# Mutating an antibody Fv against a mycobacterial protein

The target was a tetracyclin repressor-like C-terminal domain-containing protein from Mycobacterium paraense.

Target sequence: MARLNAQLDVGLTRNLARRITADRARIRADMVTALLLGIGVQRVLLQKKPLAGARDDDIAEVFLEAFEAITKLPQGD

Starting Fv, numbered sequentially along each chain: VH: EVQLVESGGGLVQPGGSLRLSCAASGYNIADVSTNWVRQAPGKGLEWVGRILLILGIIQYSGKFKGRFTISADTSKNTAYLQMNSLRAEDTAVYYCARLRFSPRVEGDVWGQGTLVTVSS VL: DIQMTQSPSSLSASVGDRVTITCRSSQSIIDVDDYNNLEWYQQKPGKAPKLLIYKASNLESGVPSRFSGSGSGTDFTLTISSLQPEDFATYYCFQSRSPPYTFGQGTKVEIK

A model of the two together, with the target as the first chain:
Amino acid sequence: MARLNAQLDVGLTRNLARRITADRARIRADMVTALLLGIGVQRVLLQKKPLAGARDDDIAEVFLEAFEAITKLPQGD
Amino acid sequence: EVQLVESGGGLVQPGGSLRLSCAASGYNIADVSTNWVRQAPGKGLEWVGRILLILGIIQYSGKFKGRFTISADTSKNTAYLQMNSLRAEDTAVYYCARLRFSPRVEGDVWGQGTLVTVSS
Amino acid sequence: DIQMTQSPSSLSASVGDRVTITCRSSQSIIDVDDYNNLEWYQQKPGKAPKLLIYKASNLESGVPSRFSGSGSGTDFTLTISSLQPEDFATYYCFQSRSPPYTFGQGTKVEIK
């Protein structure tokens, strides 16, 4: 668990955190990371379908919709 | 307007190295896969690998045995293909592409291709 | 790895002919949503490939309706209902189901 959690955090947090400009940015980043951890657990550890059998690009499409909703990038002042 | 532009091709000796660039405009490369595809002269198309940054995924065809590395720099909206230990059979036109099977894509986007020639 | 085998490797046909190209995958390429993850590409000399058909049977925007795709699972067909002079090209099938993604070896179509 700890190694899986660390691996999921490293590459994704850097790229996504730069895109989070809404208030509560650290909480939002943590929620995004938690979602990716849950996806990883179902796909790799539990091998639960449909996530285990889905294409990575299809998962990314749905995840990106959730990411945009969680991070809410308003036209700020 | 969505565009991909490859650069960095050229003549290189066997055993040498070369880095290709794929500059994207009109979309964020972090959101969708960037694929590398090559075509040797007179031969068919061959998928090399892809990067999908939003899920932290990088994958390669096993044919290249760790000689090729795909990376990206989101600040430049550019993906890279680092090719090491080049062989004559690596001579090809190299394309980068955003393919329709990727999320958020309407139609394919291909670069113009860049020629890599591995020759003494 | 999923191998894609195209047939024929080349063909010659006259303008107006119906042309059929087949593609077979070494295993099923149906995804979890029951889509066939198969694409057909056209490539003319010196150009990047152009997408014709996605998900086995969906015609890409701007592609003439004489092109169609059919099949499911492991067996797929690209059909050109009435061959035109501009259809001189090489055609590739491509599986996008599972990495490493793979192309068929190509089918060269020549106009008599």
């Amino acid at each position: 668990m700890a190694r899986l959690n660390a691996q999921l955090d490293v590459g994704l947090t850097r790229n996504l955190a730069r895109r989070i400009t809404a208030d509560r940015a650290r909480i939002r980043a943590d929620m995004v990371t938690a979602l990716l951890l849950g996806i990883g657990v179902q796909r790799v550890l539990l091998q639960k379908k449909p996530l285990a059998g889905a294409r990575d690009d299809d998962i990314a499409e749905v995840f990106l919709e959730a990411f945009e909703a969680i991070t809410k990038l308003p036209q700020g002042d | 307007e969505v565009q991909l532009v490859e650069s960095g091709g050229g003549l290189v000796q066997p055993g040498g190295s070369l880095r290709l660039s794929c500059a994207a405009s009109g979309y964020n490369i972090a959101d969708v896969s960037t694929n590398w595809v090559r075509q040797a002269p007179g031969k068919g198309l061959e998928w090399v690998g892809r990067i999908l940054l939003i899920l932290g995924i990088i994958q390669y065809s096993g044919k290249f045995k760790g000689r090729f590395t795909i990376s990206a720099d989101t600040s430049k909206n550019t993906a890279y293909l680092q090719m090491n230990s080049l062989r004559a059979e690596d001579t090809a036109v190299y394309y980068c592409a955003r393919l329709r099977f990727s999320p958020r894509v309407e139609g394919d986007v291909w670069g113009q291709g860049t020629l890599v020639t591995v020759s003494s | 790895d999923i191998q894609m085998t195209q047939s024929p490797s080349s063909l010659s046909a006259s303008v107006g002919d119906r042309v059929t190209i087949t593609c077979r995958s070494s295993q099923s390429i149906i995804d979890v949503d029951d889509y066939n993850n198969l694409e057909w590409y056209q490539q003319k000399p010196g150009k990047a490939p152009k997408l014709l058909i996605y998900k086995a049977s969906n015609l890409e925007s701007g592609v003439p309706s004489r092109f169609s795709g059919s099949g499911s699972g492991t067996d797929f067909t690209l059909t050109i209902s009435s061959l035109q002079p501009e259809d001189f090209a090489t055609y590739y099938c491509f599986q996008s189901r599972s990495p490493p993604y793979t192309f068929g070896q190509g089918t060269k179509v020549e106009i008599k």

All structures and binding changes here are computational predictions, not experimental observations.

1. The first mutant combined heavy-chain D31W (CDR-H1), I57L (CDR-H2) and P103L (CDR-H3). D31 had formed a salt bridge with target R19 and touched L64, I57 had rested against target D56, and P103 against target D57 and E61. The set was predicted to be neutral, so the starting design remained the baseline. Heavy-chain W31 lay against target L64 and F67, perhaps making up in hydrophobic contact for the lost salt bridge. Heavy-chain L57 kept its partner, while L103 only grazed target E61.

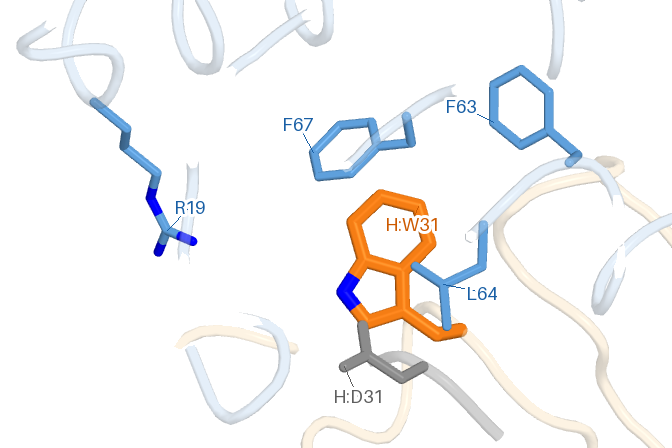
Heavy-chain D31W near target R19, F63, L64 and F67, with the old side chain gray, the new one orange and target residues blue. Here and below, any dashes link polar atoms that lie close in one sampled model; the description keeps to bonds found in a majority of the models.

2. Heavy-chain S33P (CDR-H1) and L52F (CDR-H2) came with light-chain N37A (CDR-L1). The serine had hydrogen-bonded to target D57, the leucine had covered target D56, D57 and A60, and the asparagine had met target R55. This mutant scored far below the baseline. It could not be placed reliably on the target, leaving no contacts to interpret, although proline could not have supplied serine's hydrogen bond.

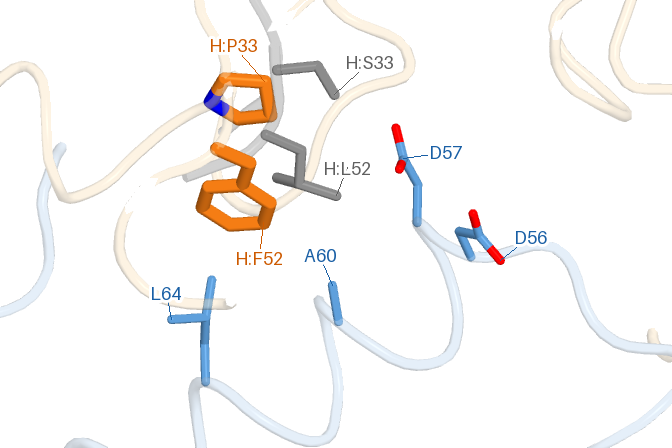
Heavy-chain L52F and S33P with target D56, D57, A60 and L64.

3. Next came heavy-chain D31Y, I54L and P103S. Besides the aspartate and proline already described, this replaced a CDR-H2 isoleucine that touched target F63 and L64. The combination was predicted to be beneficial and became the baseline. In a shifted pose, heavy-chain Y31 met target L64, F67 and Q75, and heavy-chain L54 reached target L12, A60, F63, L64 and F67. Heavy-chain S103 made little contact, while R104 switched its salt bridge from target E68 to E61. Fuller coverage of the hydrophobic patch plausibly helped, though no mutation could be credited alone.

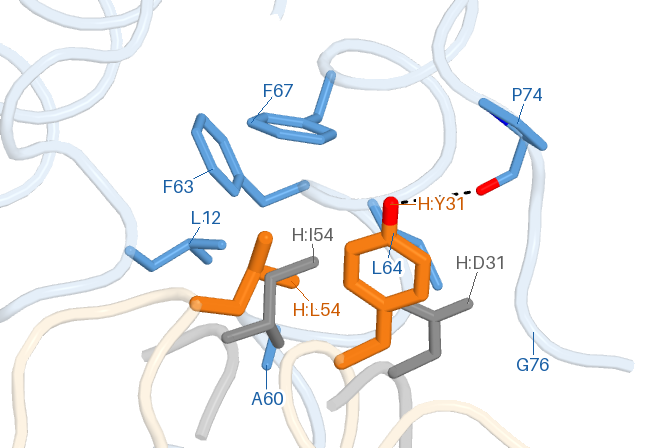
Heavy-chain I54L and D31Y with target L12, A60, F63, L64 and F67.

4. Heavy-chain Y31N and L54F changed both of those residues on the hydrophobic patch, and heavy-chain F101Y altered a CDR-H3 ring lying against target R55 and D57. The mutant scored below the baseline. Heavy-chain N31 hydrogen-bonded to the target Q75 backbone but lost F67, and heavy-chain Y101 added a backbone hydrogen bond to target R55. Heavy-chain F54 lost target L12 and A60, and its neighbor L55 left target I59 and F63, suggesting that the rigid ring fitted less well than leucine.

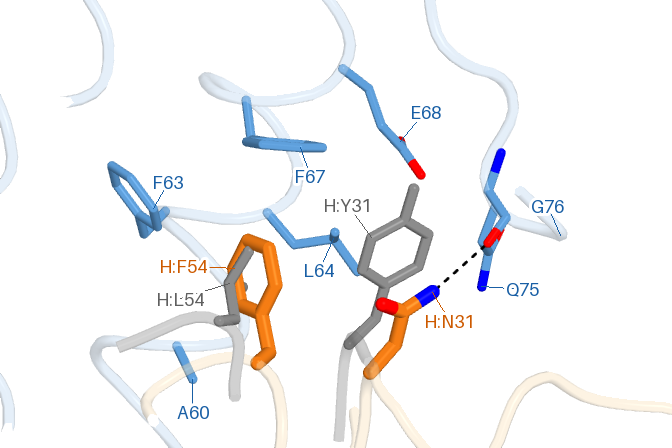
Heavy-chain L54F and Y31N with target A60, F63, L64, F67 and Q75.

5. Heavy-chain N28A (CDR-H1) and Y31R were paired with light-chain D31S (CDR-L1). The asparagine had no stable partner, the tyrosine sat on target L64, F67 and Q75, and the aspartate lay near the like-charged target D58. The changes were predicted to be deleterious. Heavy-chain R31 kept the tyrosine's partners and added a salt bridge to target E68, heavy-chain A28 touched target G76, and light-chain S31 met target R55. Losses elsewhere may have outweighed these gains: hydrogen bonds from heavy-chain S33 to target D57 and from the light-chain S96 side chain to target R55 disappeared.

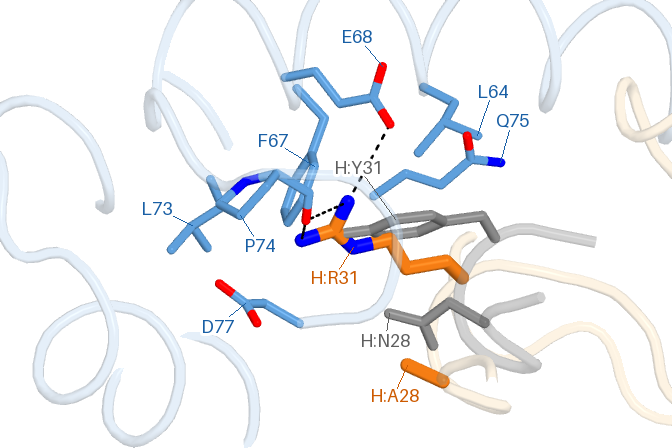
Heavy-chain Y31R and N28A with target L64, F67, E68, P74 and Q75.

6. Three conservative mutations followed: heavy-chain L54I on the hydrophobic patch, heavy-chain R104K at the salt bridge to target E61, and light-chain S96T (CDR-L3), where serine hydrogen-bonded to target R55. Together they scored below the baseline. The threonine kept those bonds, and the lysine formed a salt bridge with target E65 instead. The isoleucine lost target L12 and A60, possibly because branching closer to the backbone restricted its fit.

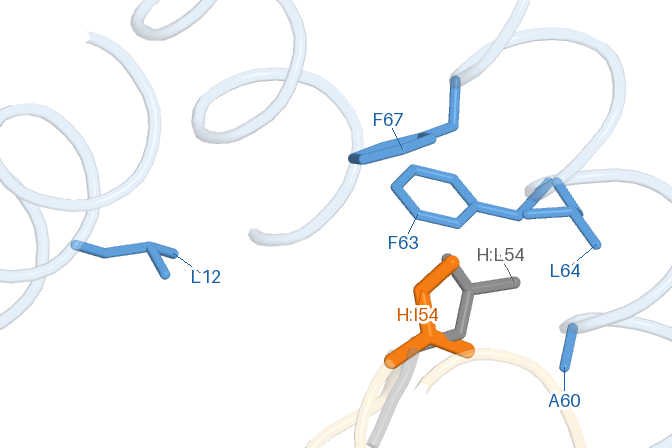
Heavy-chain L54I with target L12, A60, F63, L64 and F67.

7. Heavy-chain F101P and R104K, which replaced residues touching target R55, D57 and E61, were joined by light-chain N37D beside target R55. The set was predicted to be tolerated, and the baseline stayed. The pose moved, the proline made no lasting contact, and the lysine again paired with target E65. Light-chain D37 gained a salt bridge to target R55, which may have offset the missing ring.

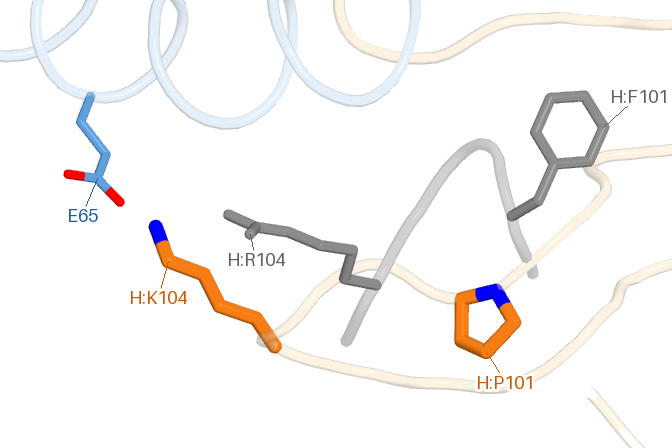
Heavy-chain R104K and F101P with target E65, the old binder overlaid on the new pose.

8. This mutant carried heavy-chain L53R, L54F and F101L. In CDR-H2, L53 had brushed target V10 and L12 while L54 covered the hydrophobic patch; F101 had touched target R55 and D57. It was predicted to be damaging. The arginine found no steady partner, and the new leucine kept target D57 and made a backbone hydrogen bond to target R55. Heavy-chain F54 again missed target L12 and A60, consistent with a poorer shape match.

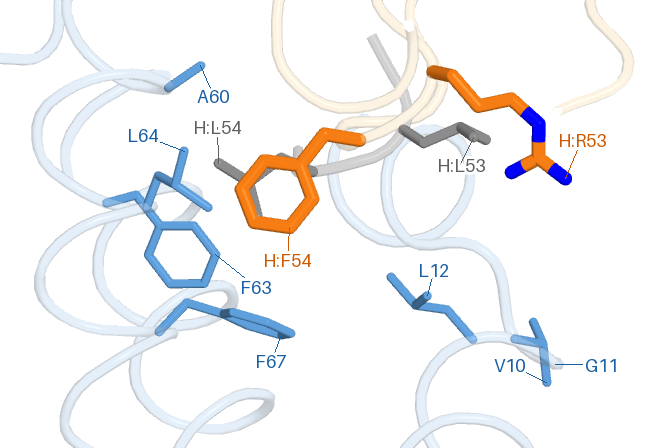
Heavy-chain L54F and L53R with target V10, L12, A60, F63, L64 and F67.

9. Heavy-chain R50L (CDR-H2) and R104L replaced arginines that formed salt bridges, the first with target D56 and D57, the second with target E61. Heavy-chain I58V changed a CDR-H2 residue without steady contacts. The result scored below the baseline. Of the new side chains, only heavy-chain L104 stayed against the target, at E61. Removing positive charge opposite this acidic surface was the likely cost.

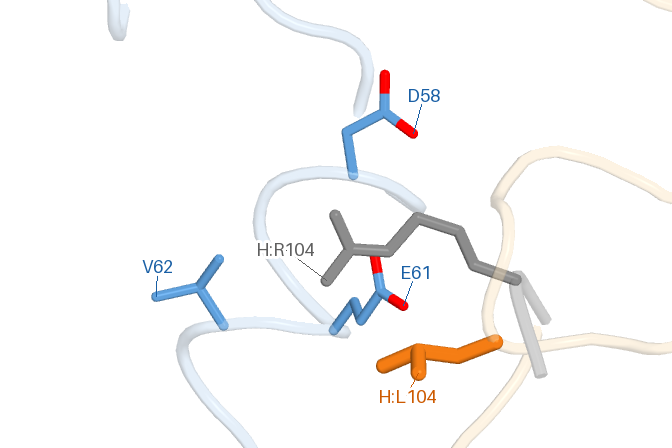
Heavy-chain R104L with target D58, E61 and V62.

10. Heavy-chain L55I and G56I, both in CDR-H2, came with light-chain S96D. The leucine had touched target I59, A60 and F63, the glycine had skimmed target A6, L8 and V10, and the serine had bonded to target R55. The prediction was deleterious. Both isoleucines reached target L36, though heavy-chain I55 lost target I59, and the aspartate traded serine's hydrogen bonds for a salt bridge. These contacts did not clearly explain the outcome; replacing a flexible glycine may have strained the loop.

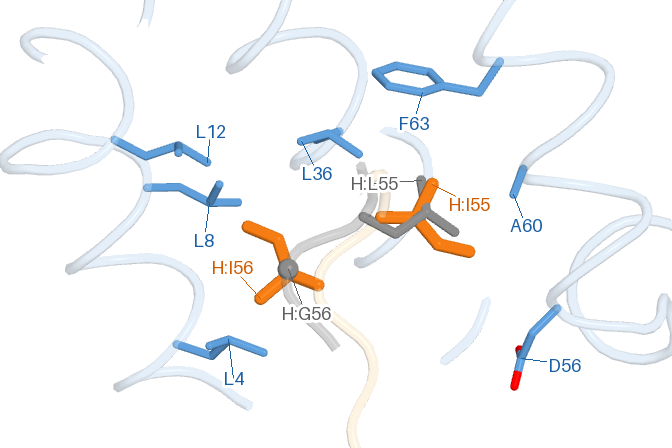
Heavy-chain L55I and G56I with target L36, D56, A60 and F63.

11. Heavy-chain Y27R (CDR-H1) and R50E were combined with light-chain D31N. The tyrosine had no regular contact, the arginine paired with target D56 and D57, and the aspartate sat near target D58. This set was predicted to be highly damaging. Heavy-chain R27 found no partner, and light-chain N31 made only faint contacts. Heavy-chain E50 faced target D56, probably turning attraction into repulsion, and heavy-chain S33 lost its hydrogen bond to target D57.

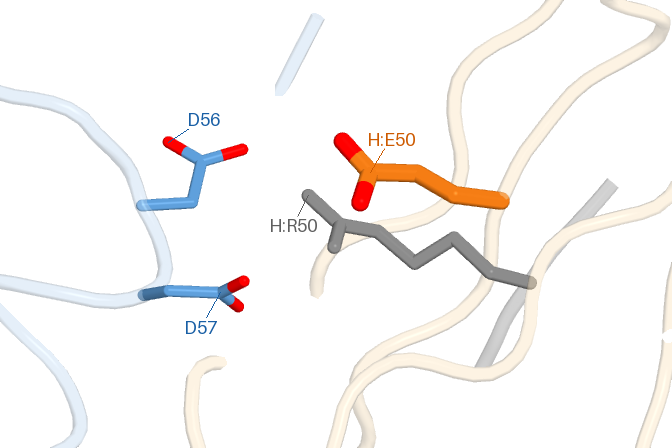
Heavy-chain R50E with target D56 and D57.

12. Heavy-chain L54I returned to the hydrophobic patch, now with light-chain D31M, near target D58, and light-chain Y101A (CDR-L3), where tyrosine had grazed target D57. The mutant scored far below the baseline. The pose shifted, the methionine met target R55, and the alanine made no steady contact. Heavy-chain I54 retained only target F63, and heavy-chain L52 and S102 left target D57, suggesting that both regions were less well seated.

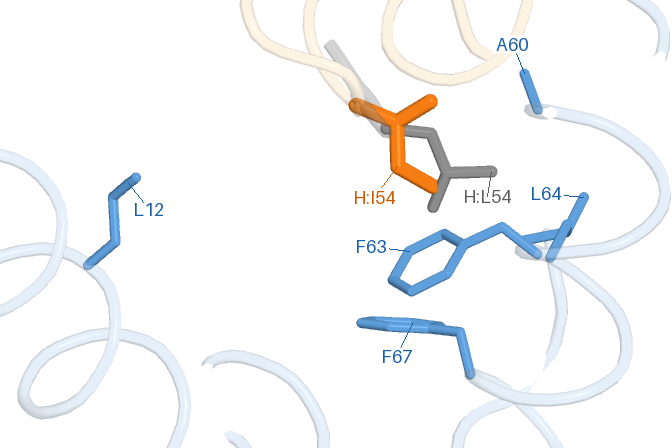
Heavy-chain L54I with target L12, A60, F63, L64 and F67.

13. Heavy-chain Y31F removed the hydroxyl from the ring on target L64, F67 and Q75. Alongside it, heavy-chain R50Q replaced the partner of target D56 and D57, and light-chain N37S shortened a side chain touching target R55. The trio was predicted to be deleterious. In an altered pose, the phenylalanine lost target Q75 and the serine hardly reached target R55. The glutamine hydrogen-bonded to target D57, probably a weak substitute for arginine's salt bridges.

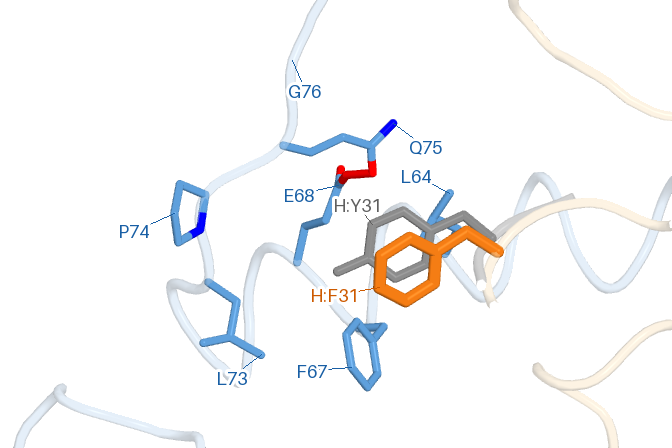
Heavy-chain Y31F with target L64, F67 and Q75.

14. Larger side chains arrived with heavy-chain L55F, heavy-chain S102L (CDR-H3) and light-chain V32F (CDR-L1). The originals had touched, respectively, target I59, A60 and F63; target D57; and target G53 and A54. The mutant scored far below the baseline. Light-chain F32 extended to target K49 and P50, but heavy-chain F55 lost target F63 and heavy-chain Y31 lost target F67. Heavy-chain L102 lay among target D57, D58 and E61, where a greasy side chain may have shielded charges from water without compensating them.

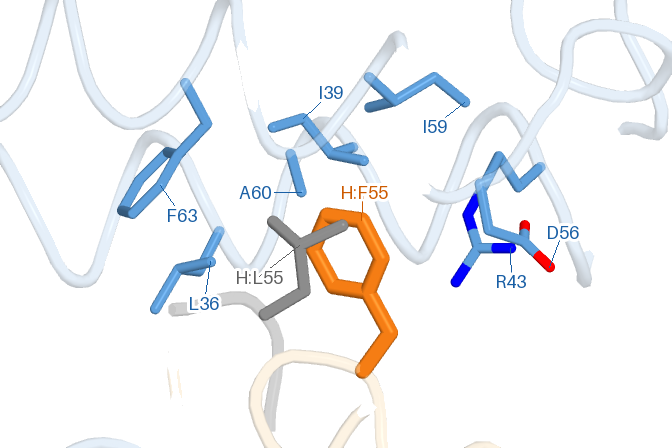
Heavy-chain L55F with target D56, I59, A60 and F63.

15. Heavy-chain Y31F, on target L64, F67 and Q75, was tried with light-chain V32W and N37K, whose original residues touched target G53, A54 and R55. The predicted effect was strongly deleterious. The pose changed, the phenylalanine again lost target Q75, and the tryptophan kept only target A54. The lysine formed a salt bridge with target D58 but sat beside target R55, so bulk and charge repulsion may both have contributed.

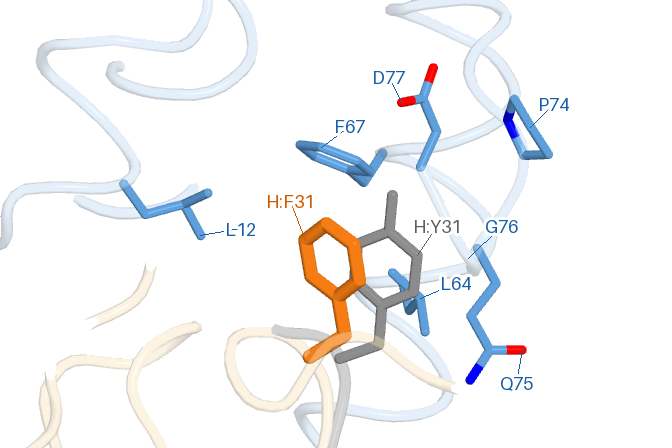
Heavy-chain Y31F with target L12, L64, F67 and Q75.

16. Heavy-chain L54N put a polar residue on the hydrophobic patch, while heavy-chain S102Y and S103V replaced serines touching target D57 and grazing target E61, respectively. This mutant scored far below the baseline. The tyrosine and valine both met target E61, but heavy-chain R104 lost its salt bridge there. The asparagine merely brushed target A60, and heavy-chain Y31 and L55 lost target F67 and F63. Disrupted hydrophobic packing was a likely cause.

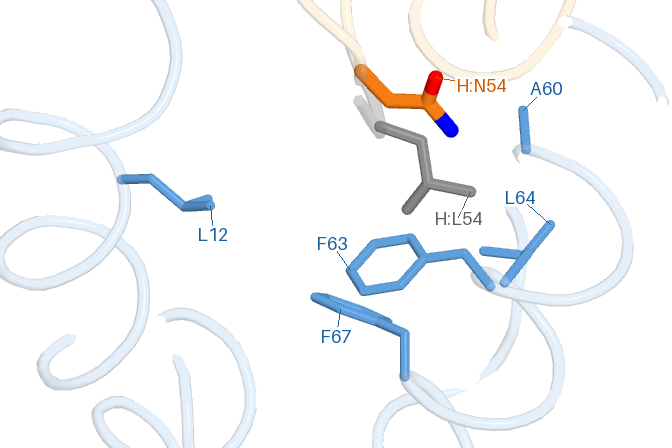
Heavy-chain L54N with target L12, A60, F63, L64 and F67.

17. Heavy-chain N28T, F101H and R104K changed an asparagine with no stable partner, the ring on target R55 and D57, and the arginine paired with target E61. The combination was predicted to be advantageous and became the baseline. The threonine lightly touched target G76 and D77, and the histidine only skimmed target R55 and D57. The lysine kept its packing and backbone hydrogen bond with target E61 but lacked the salt bridge. A new backbone hydrogen bond between heavy-chain L53 and target L12 may have helped, but it had also appeared in mutant 9, so the contacts left the gain largely unexplained.

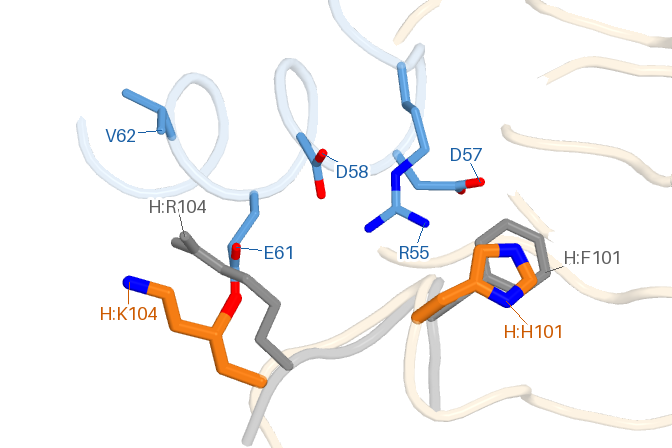
Heavy-chain R104K and F101H with target R55, D57, D58 and E61.

Mutant 17 was the best design overall, scoring far above the start with a confidently predicted interface. It carried heavy-chain N28T, D31Y, I54L, F101H, P103S and R104K, and an unchanged light chain.

Final sequence: VH: EVQLVESGGGLVQPGGSLRLSCAASGYTIAYVSTNWVRQAPGKGLEWVGRILLLLGIIQYSGKFKGRFTISADTSKNTAYLQMNSLRAEDTAVYYCARLRHSSKVEGDVWGQGTLVTVSS VL: DIQMTQSPSSLSASVGDRVTITCRSSQSIIDVDDYNNLEWYQQKPGKAPKLLIYKASNLESGVPSRFSGSGSGTDFTLTISSLQPEDFATYYCFQSRSPPYTFGQGTKVEIK

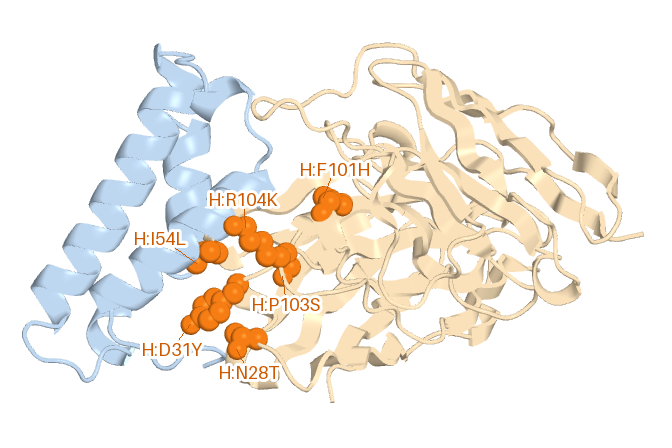
The final complex, with the target pale blue, the binder pale orange and side chains that differ from the start as orange spheres.

The predictions favored close hydrophobic coverage of target L12, I59, A60, F63, L64 and F67, supplied by heavy-chain Y31 and the leucines at heavy-chain 52 to 55. Leucine looked best at heavy-chain 54: every mutant replacing it with isoleucine, phenylalanine or asparagine scored lower. Because mutations always came in groups, such preferences remain inferences.

At target D56 and D57, the predictions favored positive charge from heavy-chain R50 and a hydrogen bond from heavy-chain S33. Target E61 suited lysine or arginine at heavy-chain 104, though a salt bridge seemed dispensable, and heavy-chain 101 did not appear to need phenylalanine. Around target G53 to R55, the preferred light chain offered a compact V32, polar N37 and hydrogen-bonding S96.

The predictions argued against neutralizing or reversing heavy-chain R50, putting positive charge beside target R55, and adding bulk at heavy-chain 55 or 102 or light-chain 32.